# Editing a nanobody against a histidine kinase/HSP90-like ATPase domain

The target is a histidine kinase/HSP90-like ATPase domain-containing protein from Verrucomicrobiota, and the binder is a nanobody (VHH).

Target sequence: MKATPAIAPASRVVLEIRGPVTQAEIAAATTRLMNSLVAPRPVTHLLKTIFVEMAQNVLKHSQNTSAIPAIISITDTVDSFTIHSRNAASPAAARQVAEIVSDTDRLSRTGLVRIRRAELHKPRQPGCAGIGLIEIRRKTGSPVACTISPLSADESIVEITAILRKHDCS

Starting nanobody sequence: QVQLQESGGGLVQAGGSLRLSCAVSGISFSFFFMYWYRQAPGKQRELVAIILLSGNPEYADSAKGRFTISRDNTKNTVYLQMDNLKPEDTAVYYCNAKYPVHQYWGQGTQVTVSS

Predicted structure:
């Protein structure tokens, strides 16, 4: 039996917002991101889009009274950016998000466009991943994951992770 | 392959302390979000503590003021210091690592707090 090789790439946190998210903070963070990031313009614009969508979702849906504060972070790795968000939500809202992710996980880009159109005909649904999550997958073609962790009887933690690969963007 | 191994559990009297360790192998530790969860018999697995990529700790209400999460990147190890333990802290404690769309679990370590 041989030792497991070291395989994890180096990573760097390039942006982190912790605590209640406000419109002013989103705008300021977006400006800092666009001014400081060294990457081709198509990549940085897509990263901005993903960040804004996930940050707006946190702003709209986070239970800010939770013991676990909301967070949005961006990590720069060798071949990708990882955008991560976390917020507290009701267990029902968390289940809705998980179901949307499960339903869309196997779909092609064309299938995601069809789901997006169907969502636009519905009343606004609560949750942290509705149309925004579908749009992220449609634009990037990359994985979006959602995990749900119970926190208490009345709260779950919803985590959403999106990957933007540096090589697959044009 | 990625492995998470918890240790440091055991039997302790109420009011006592334990320090749990989670050793991580097979990957670089420094870019994972690291979590401690626990599961008491017949209950859902619940979050206890998180240590962020930035190194900042976060705690569920049940753990605040009594538990401390920390990490030692030179040893690829996360710790959970548990002080002032209560019988309701009796559970299997699990270490969890999340890396973008994958997650890894340890096998757990039993903590039993007697009155």
């Amino acid at each position: 039996m041989k030792a497991t090789p070291a395989i994890a790439p180096a990573s760097r946190v390039v942006l982190e917002i912790r605590g209640p998210v406000t419109q002013a903070e989103i705008a300021a963070a977006t400006t800092r991101l666009m001014n400081s990031l060294v990457a081709p313009r198509p990549v940085t614009h897509l990263l901005k889009t993903i960040f804004v969508e996930m940050a707006q979702n946190v702003l709209k849906h986070s239970q800010n009274t939770s013991a676990i504060p909301a967070i949005i972070s961006i990590t720069d790795t060798v071949d990708s950016f990882t955008i991560h968000s976390r917020n507290a939500a009701s267990p029902a809202a968390a289940r809705q998000v998980a179901e949307i992710v499960s339903d869309t996980d196997r779909l092609s880009r064309t299938g995601l466009v069809r789901i997006r159109r169907a969502e636009l005909h519905k009343p606004r649904q609560p949750g942290c991943a509705g149309i925004g999550l579908i749009e992220i997958r449609r634009k990037t073609g990359s994985p979006v994951a959602c995990t749900i962790s119970p926190l208490s009887a009345d709260e779950s933690i919803v985590e959403i992770t999106a990957i933007l690969r540096k090589h697959d963007c044009s | 392959q990625v492995q998470l191994q918890e240790s440091g559990g055991g039997l302790v009297q109420a009011g006592g302390s334990l320090r749990l360790s989670c050793a991580v192998s097979g990957i670089s530790f420094s870019f994972f979000f690291m979590y401690w969860y626990r599961q008491a018999p017949g209950k859902q697995r619940e979050l206890v503590a998180i240590i962020l990529l930035s190194g900042n700790p976060e705690y569920a209400d049940s753990a605040k003021g009594r538990f401390t999460i920390s990490r030692d990147n030179t040893k690829n190890t996360v710790y959970l210091q548990m002080d002032n333990l209560k019988p309701e802290d009796t559970a299997v404690y699990y270490c969890n690592a999340k890396y973008p769309v994958h997650q890894y679990w340890g096998q757990g370590t039993q903590v039993t707090v007697s009155s």

The site lies mostly on the target's β-strands, where charged residues (Arg18, Arg86, Glu159) mix with nonpolar ones (Ile71, Ala145, Ile163). Numbering is sequential along each chain and follows no antibody scheme. All structures and outcomes are computed, and none has been confirmed experimentally.

Each trial edits the best design so far, called the parent. The starting nanobody has no reliably modelled position on the target.

## Trial 1: F33L/K98H

After F33L/K98H, the binder is predicted to lose affinity relative to the parent. The edits shrink an aromatic side chain in CDR1 and largely remove a positive charge in CDR3. Neither design docks reliably, so no contact explains the loss.

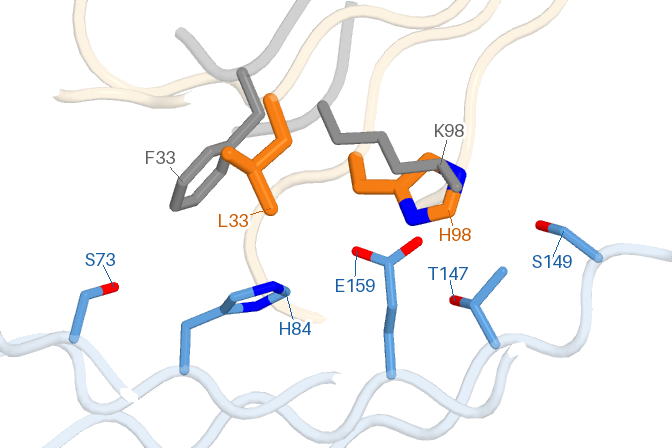
F33L/K98H near target Ser73, His84, Thr147 and Glu159, with old side chains gray, new ones orange and target residues blue. Dashes in these pictures mark polar contacts in a single prediction; the text counts only contacts that most of the models share.

## Trial 2: E58N/P100F

The E58N/P100F variant shows reduced predicted binding. CDR2 loses a negative charge, and CDR3 trades a rigid proline for a bulky ring. Placement remains uncertain, leaving the cause unknown.

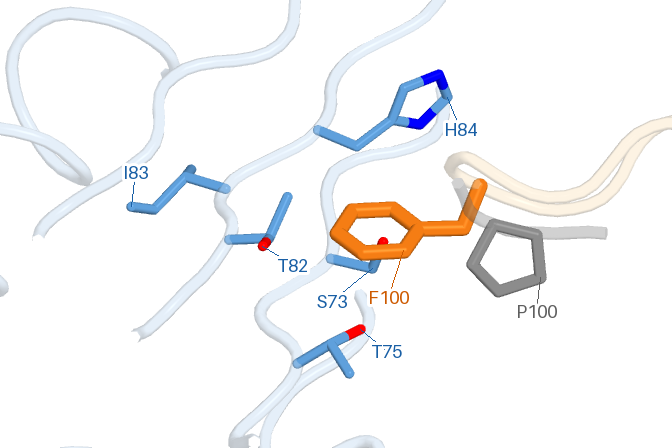
P100F near target Ser73, Thr75 and His84, with the parent laid onto the variant's pose.

## Trial 3: F32Q/E58D

Applied to the parent, F32Q/E58D favors binding in the model, and both edits are carried forward. A defined interface appears. In CDR1, Gln32 hydrogen-bonds to target Ser73 and rests against His84. In CDR2, Asp58 forms salt bridges with target Arg18 and Arg86 and lies against Pro69. Aspartate keeps glutamate's charge on a shorter, less flexible side chain, which may suit these arginines, but the gain belongs to the edits jointly.

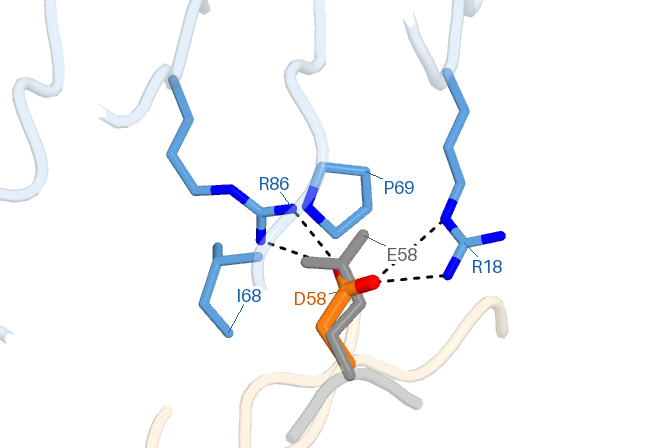
E58D with target Arg18, Pro69 and Arg86.

## Trial 4: S30A/Y99F

Predicted engagement of the target by the S30A/Y99F variant wanes sharply. In the parent, the backbone of Ser30 (CDR1) hydrogen-bonds to target Ser11, and Tyr99 (CDR3) leans on target Ile163. Each edit removes only a hydroxyl and could in principle preserve those contacts, so they do not explain why the variant no longer docks reliably.

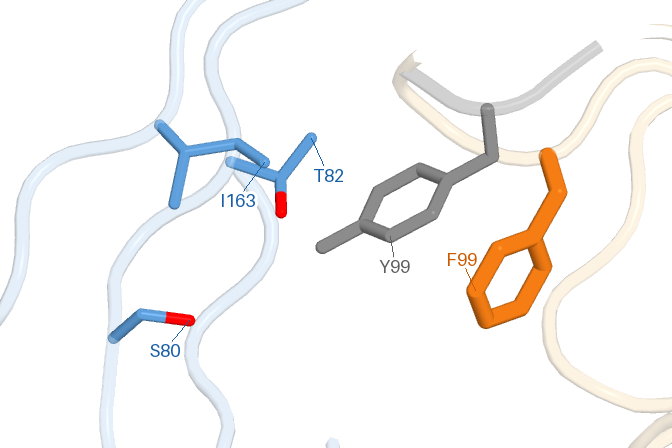
Y99F with target Ser80, Thr82 and Ile163.

## Trial 5: P57M

After P57M, the binder is expected to lose much of its affinity. Pro57 in CDR2 makes a backbone hydrogen bond to target Arg18, whereas the variant finds no settled position. Proline restricts the backbone and may hold both this bond and the neighboring Asp58 in place.

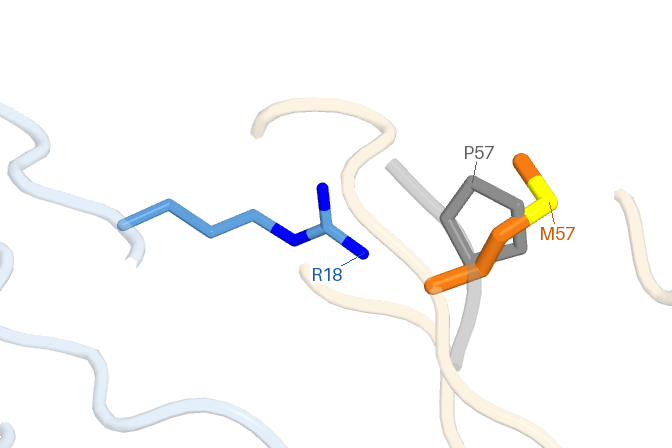
P57M near target Arg18, with the variant laid onto the parent's pose.

## Trial 6: Q32M/D58Q

The Q32M/D58Q variant shows greatly reduced predicted binding, and its placement becomes uncertain. Methionine is a poor substitute for Gln32's hydrogen bond to target Ser73, and neutral glutamine cannot form Asp58's salt bridges. Either loss could be responsible.

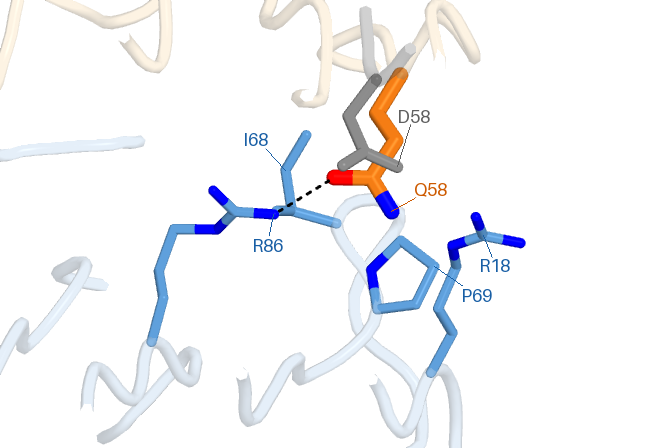
D58Q with target Arg18, Pro69 and Arg86.

## Trial 7: N56S/V101L

Applied to the parent, N56S/V101L strongly favors predicted binding, and the variant becomes the parent. Val101 in CDR3 only grazes target Pro143 and Ala145, while the longer leucine settles against both and reaches Ile163, plausibly covering this nonpolar patch better. In CDR2, Ser56 gives up Asn56's hydrogen bond to target Glu16 and most of its contact with Arg18.

The whole binder also shifts. Framework Tyr37 gains a hydrogen bond and packing with target Ser149, and Leu47 bonds backbone to backbone with target Pro150. Binder Ser28 loses its backbone bond to target Ala10, and Gln32 leaves Ser73 and His84. Neither edit can be credited alone.

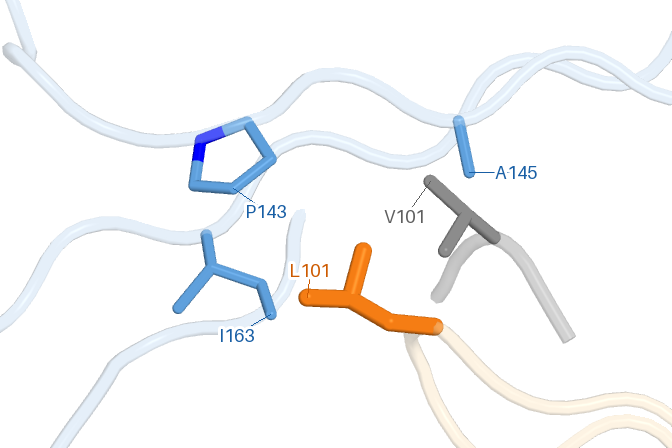
V101L with target Pro143, Ala145 and Ile163.

## Trial 8: Y35F/P57I

Modelled engagement by the Y35F/P57I variant falls steeply, and no dependable pose remains. Tyr35 in CDR1 packs against target Glu159 and hydrogen-bonds to it through a hydroxyl that phenylalanine lacks. However, replacing Pro57 was already costly by itself in trial 5, so the hydroxyl's share is unclear.

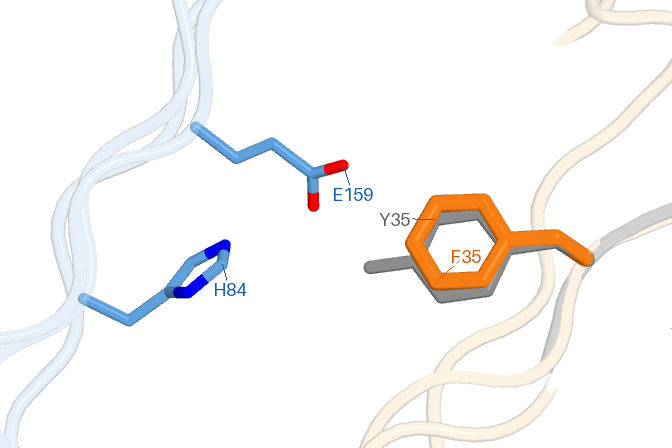
Y35F near target His84 and Glu159, with the variant laid onto the parent's pose.

## Trial 9: S56G/Y99G

After S56G/Y99G, the binder is predicted to suffer a large loss in affinity. Ser56 only brushes target Arg18, and Tyr99 now only brushes target Pro9. Such light contacts hardly account for the loss of a defined pose, but the glycines may loosen CDR2 and CDR3.

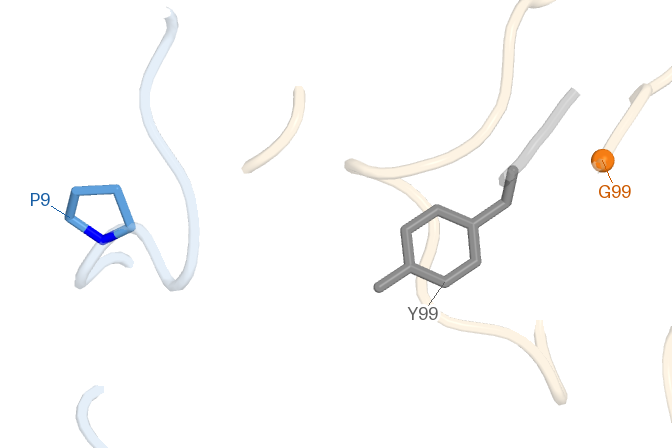
Y99G with target Pro9.

## Trial 10: I50Y/K98Q

The I50Y/K98Q variant shows much weaker computed binding and no longer docks reliably. Ile50 in CDR2 sits against target Arg86, where tyrosine may be too large. Lys98 lies along target Thr147 and forms a salt bridge with Glu159, which uncharged glutamine cannot do. The effects are not separated.

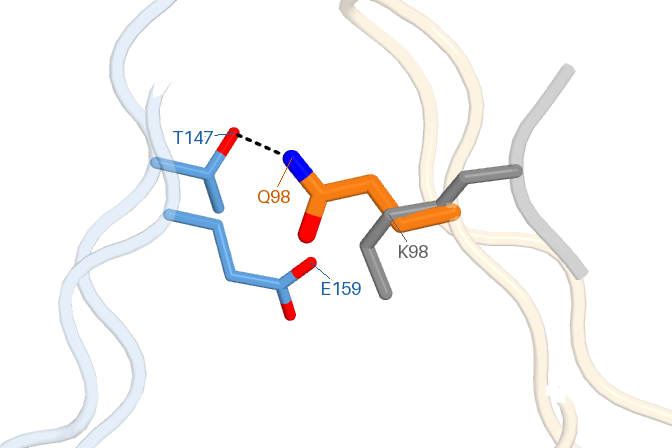
K98Q with target Thr147 and Glu159.

## Trial 11: F33N

Applied to the parent, F33N favors predicted binding and is carried forward. Phe33 packs against target Ile71 and His84, whereas asparagine only skims His84. Elsewhere, binder Phe31 gains contact with target Ser11 and Thr77, and Leu47 with Ser149. Removing the ring may let neighboring parts of the binder seat better, although smaller size alone is no guarantee, as leucine here accompanied a loss in trial 1.

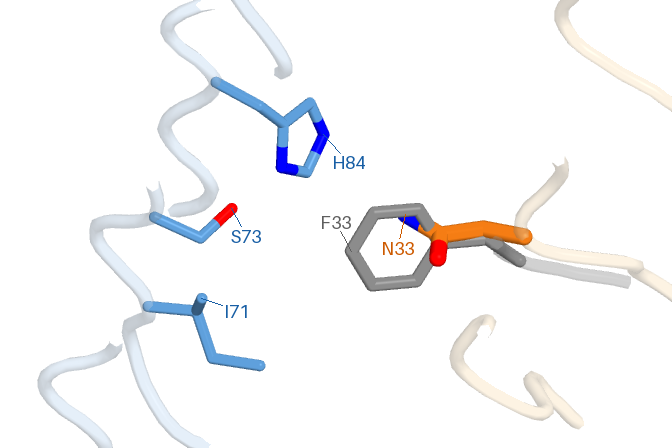
F33N with target Ile71, Ser73 and His84.

## Trial 12: N33T/Q103L

Predicted engagement by the N33T/Q103L variant wanes markedly. Thr33 keeps no steady contact with the target, and in CDR3, Leu103 scarcely reaches target Thr147, against which Gln103 packs. Binder Leu47 also loses its packing on Ser149 and its backbone bond to Pro150. Weakening of this framework contact may contribute, but which edit causes it is unknown.

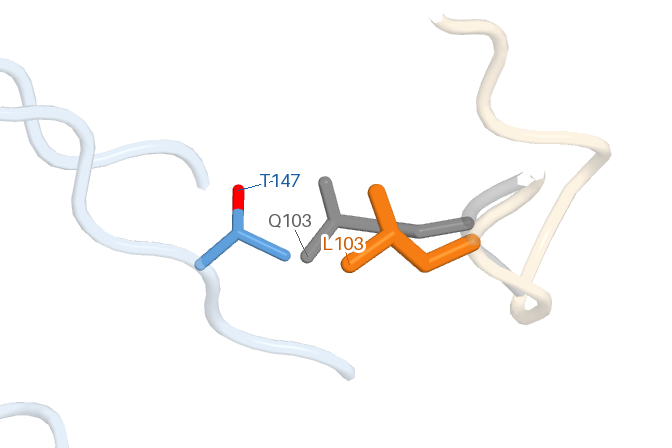
Q103L with target Thr147.

## Trial 13: D58R

After D58R, the binder is expected to show a large drop in affinity. The edit replaces the acid that pairs with target Arg18 and Arg86 with a long, positive side chain. Lost salt bridges and charge repulsion probably explain why no settled pose is found.

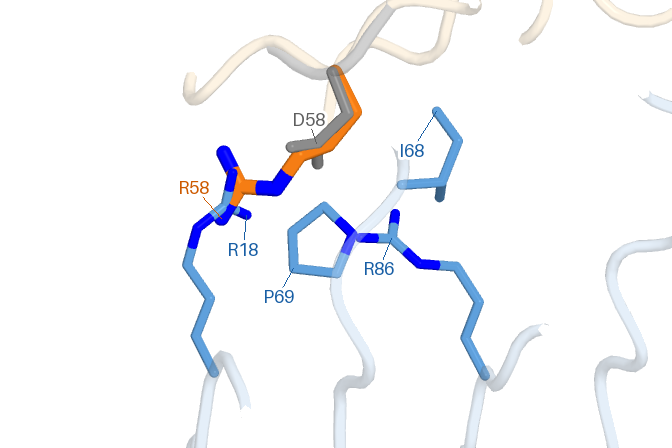
D58R near target Arg18, Pro69 and Arg86, with the variant laid onto the parent's pose.

## Trial 14: D58T

The D58T variant shows greatly reduced predicted binding, again without reliable docking. Threonine is close to aspartate in size but cannot form salt bridges with the target's arginines. This suggests that position 58 needs a negative charge, beyond simply avoiding a positive one.

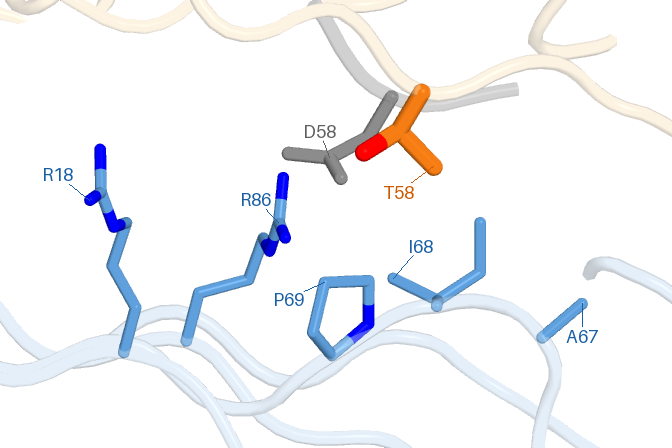
D58T with target Arg18, Pro69 and Arg86.

## Trial 15: L52F/S56G

Applied to the parent, L52F/S56G strongly disfavors binding in the model, leaving the pose undefined. Leu52 in CDR2 nestles against target Ile71, where a rigid ring may fit poorly. Glycine removes little contact with Arg18 but adds flexibility. As in trial 9, S56G has a companion edit, so its own effect is unresolved.

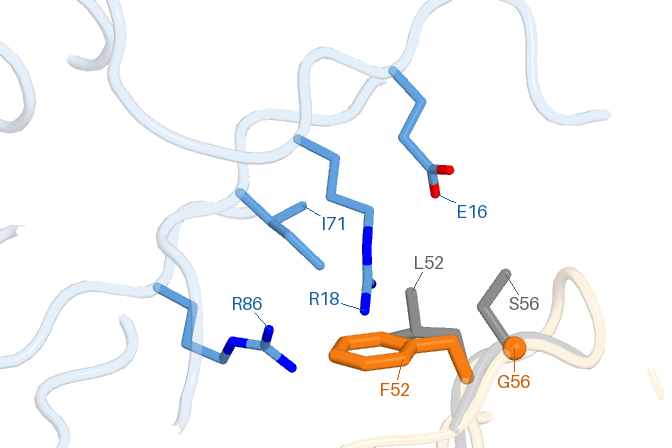
L52F/S56G near target Glu16, Arg18, Ile71 and Arg86, with the variant laid onto the parent's pose.

## Trial 16: Y35W

Computed engagement by the Y35W variant declines sharply. Tryptophan keeps both the hydrogen bond and the packing with target Glu159, yet the binder shifts. Phe31 parts from target Thr77, Gln44 from Pro150, and Leu47 from Ser149. The larger ring seems to preserve its own contacts at the expense of others.

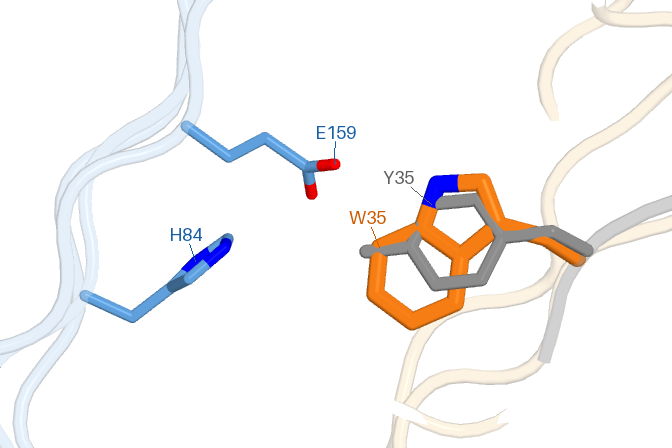
Y35W with target His84 and Glu159.

## Trial 17: L52K/D58L

After L52K/D58L, the binder is predicted to lose much of its affinity, and its placement becomes uncertain. Lysine brings a charge to the nonpolar contact with target Ile71, and leucine cannot form Asp58's salt bridges. Given trials 13 and 14, losing the aspartate could be enough.

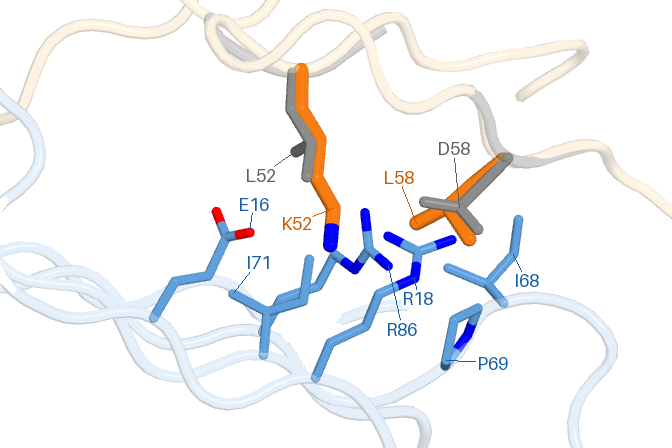
L52K/D58L near target Arg18, Pro69, Ile71 and Arg86, with the variant laid onto the parent's pose.

## The resulting design

The best design is the trial 11 variant, carrying F32Q/F33N/N56S/E58D/V101L. It has a confidently modelled interface and is predicted to bind far better than the starting nanobody.

Final sequence: QVQLQESGGGLVQAGGSLRLSCAVSGISFSFQNMYWYRQAPGKQRELVAIILLSGSPDYADSAKGRFTISRDNTKNTVYLQMDNLKPEDTAVYYCNAKYPLHQYWGQGTQVTVSS

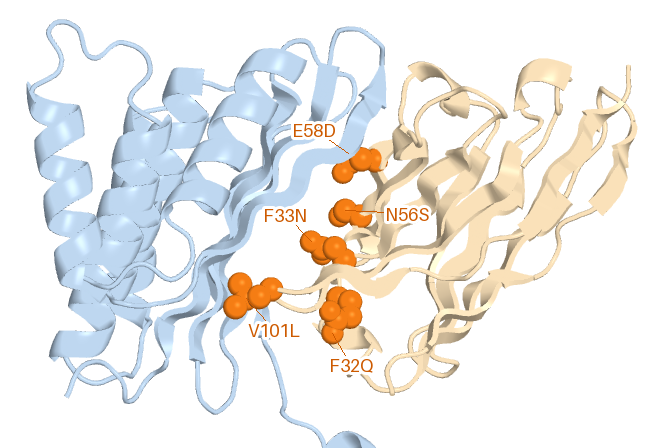
The final complex, with the target pale blue, the binder pale orange and side chains that differ from the start as orange spheres.

## What this target wants from a binder

The predictions favor complementary charges. The clearest case is aspartate at binder position 58, facing target Arg18 and Arg86, with proline before it at 57. Target Glu159 is met by Lys98 and Tyr35, although the lysine's charge and the tyrosine's hydroxyl are only removed alongside other edits.

The favored design surrounds these with nonpolar packing. Leu101 covers target Pro143, Ala145, Thr161 and Ile163, with Pro100 also on Ile163. Ile50, Leu52 and Leu53 meet target Arg86, Ile71 and Val13 respectively, and Phe31 meets Ser11 and Thr77. Gln103 rests on target Thr147, while framework Tyr37, Gln44 and Leu47 hold the stretch from Ser149 to Leu151. At position 33, asparagine is preferred to phenylalanine despite making less contact.

The predictions argue against a neutral or positive residue at 58, replacing Pro57, and enlarging Tyr35 to tryptophan. Paired edits give weaker warnings against aromatic rings at 50 or 52, glycines at 56 or 99, and changes that disturb the framework contacts.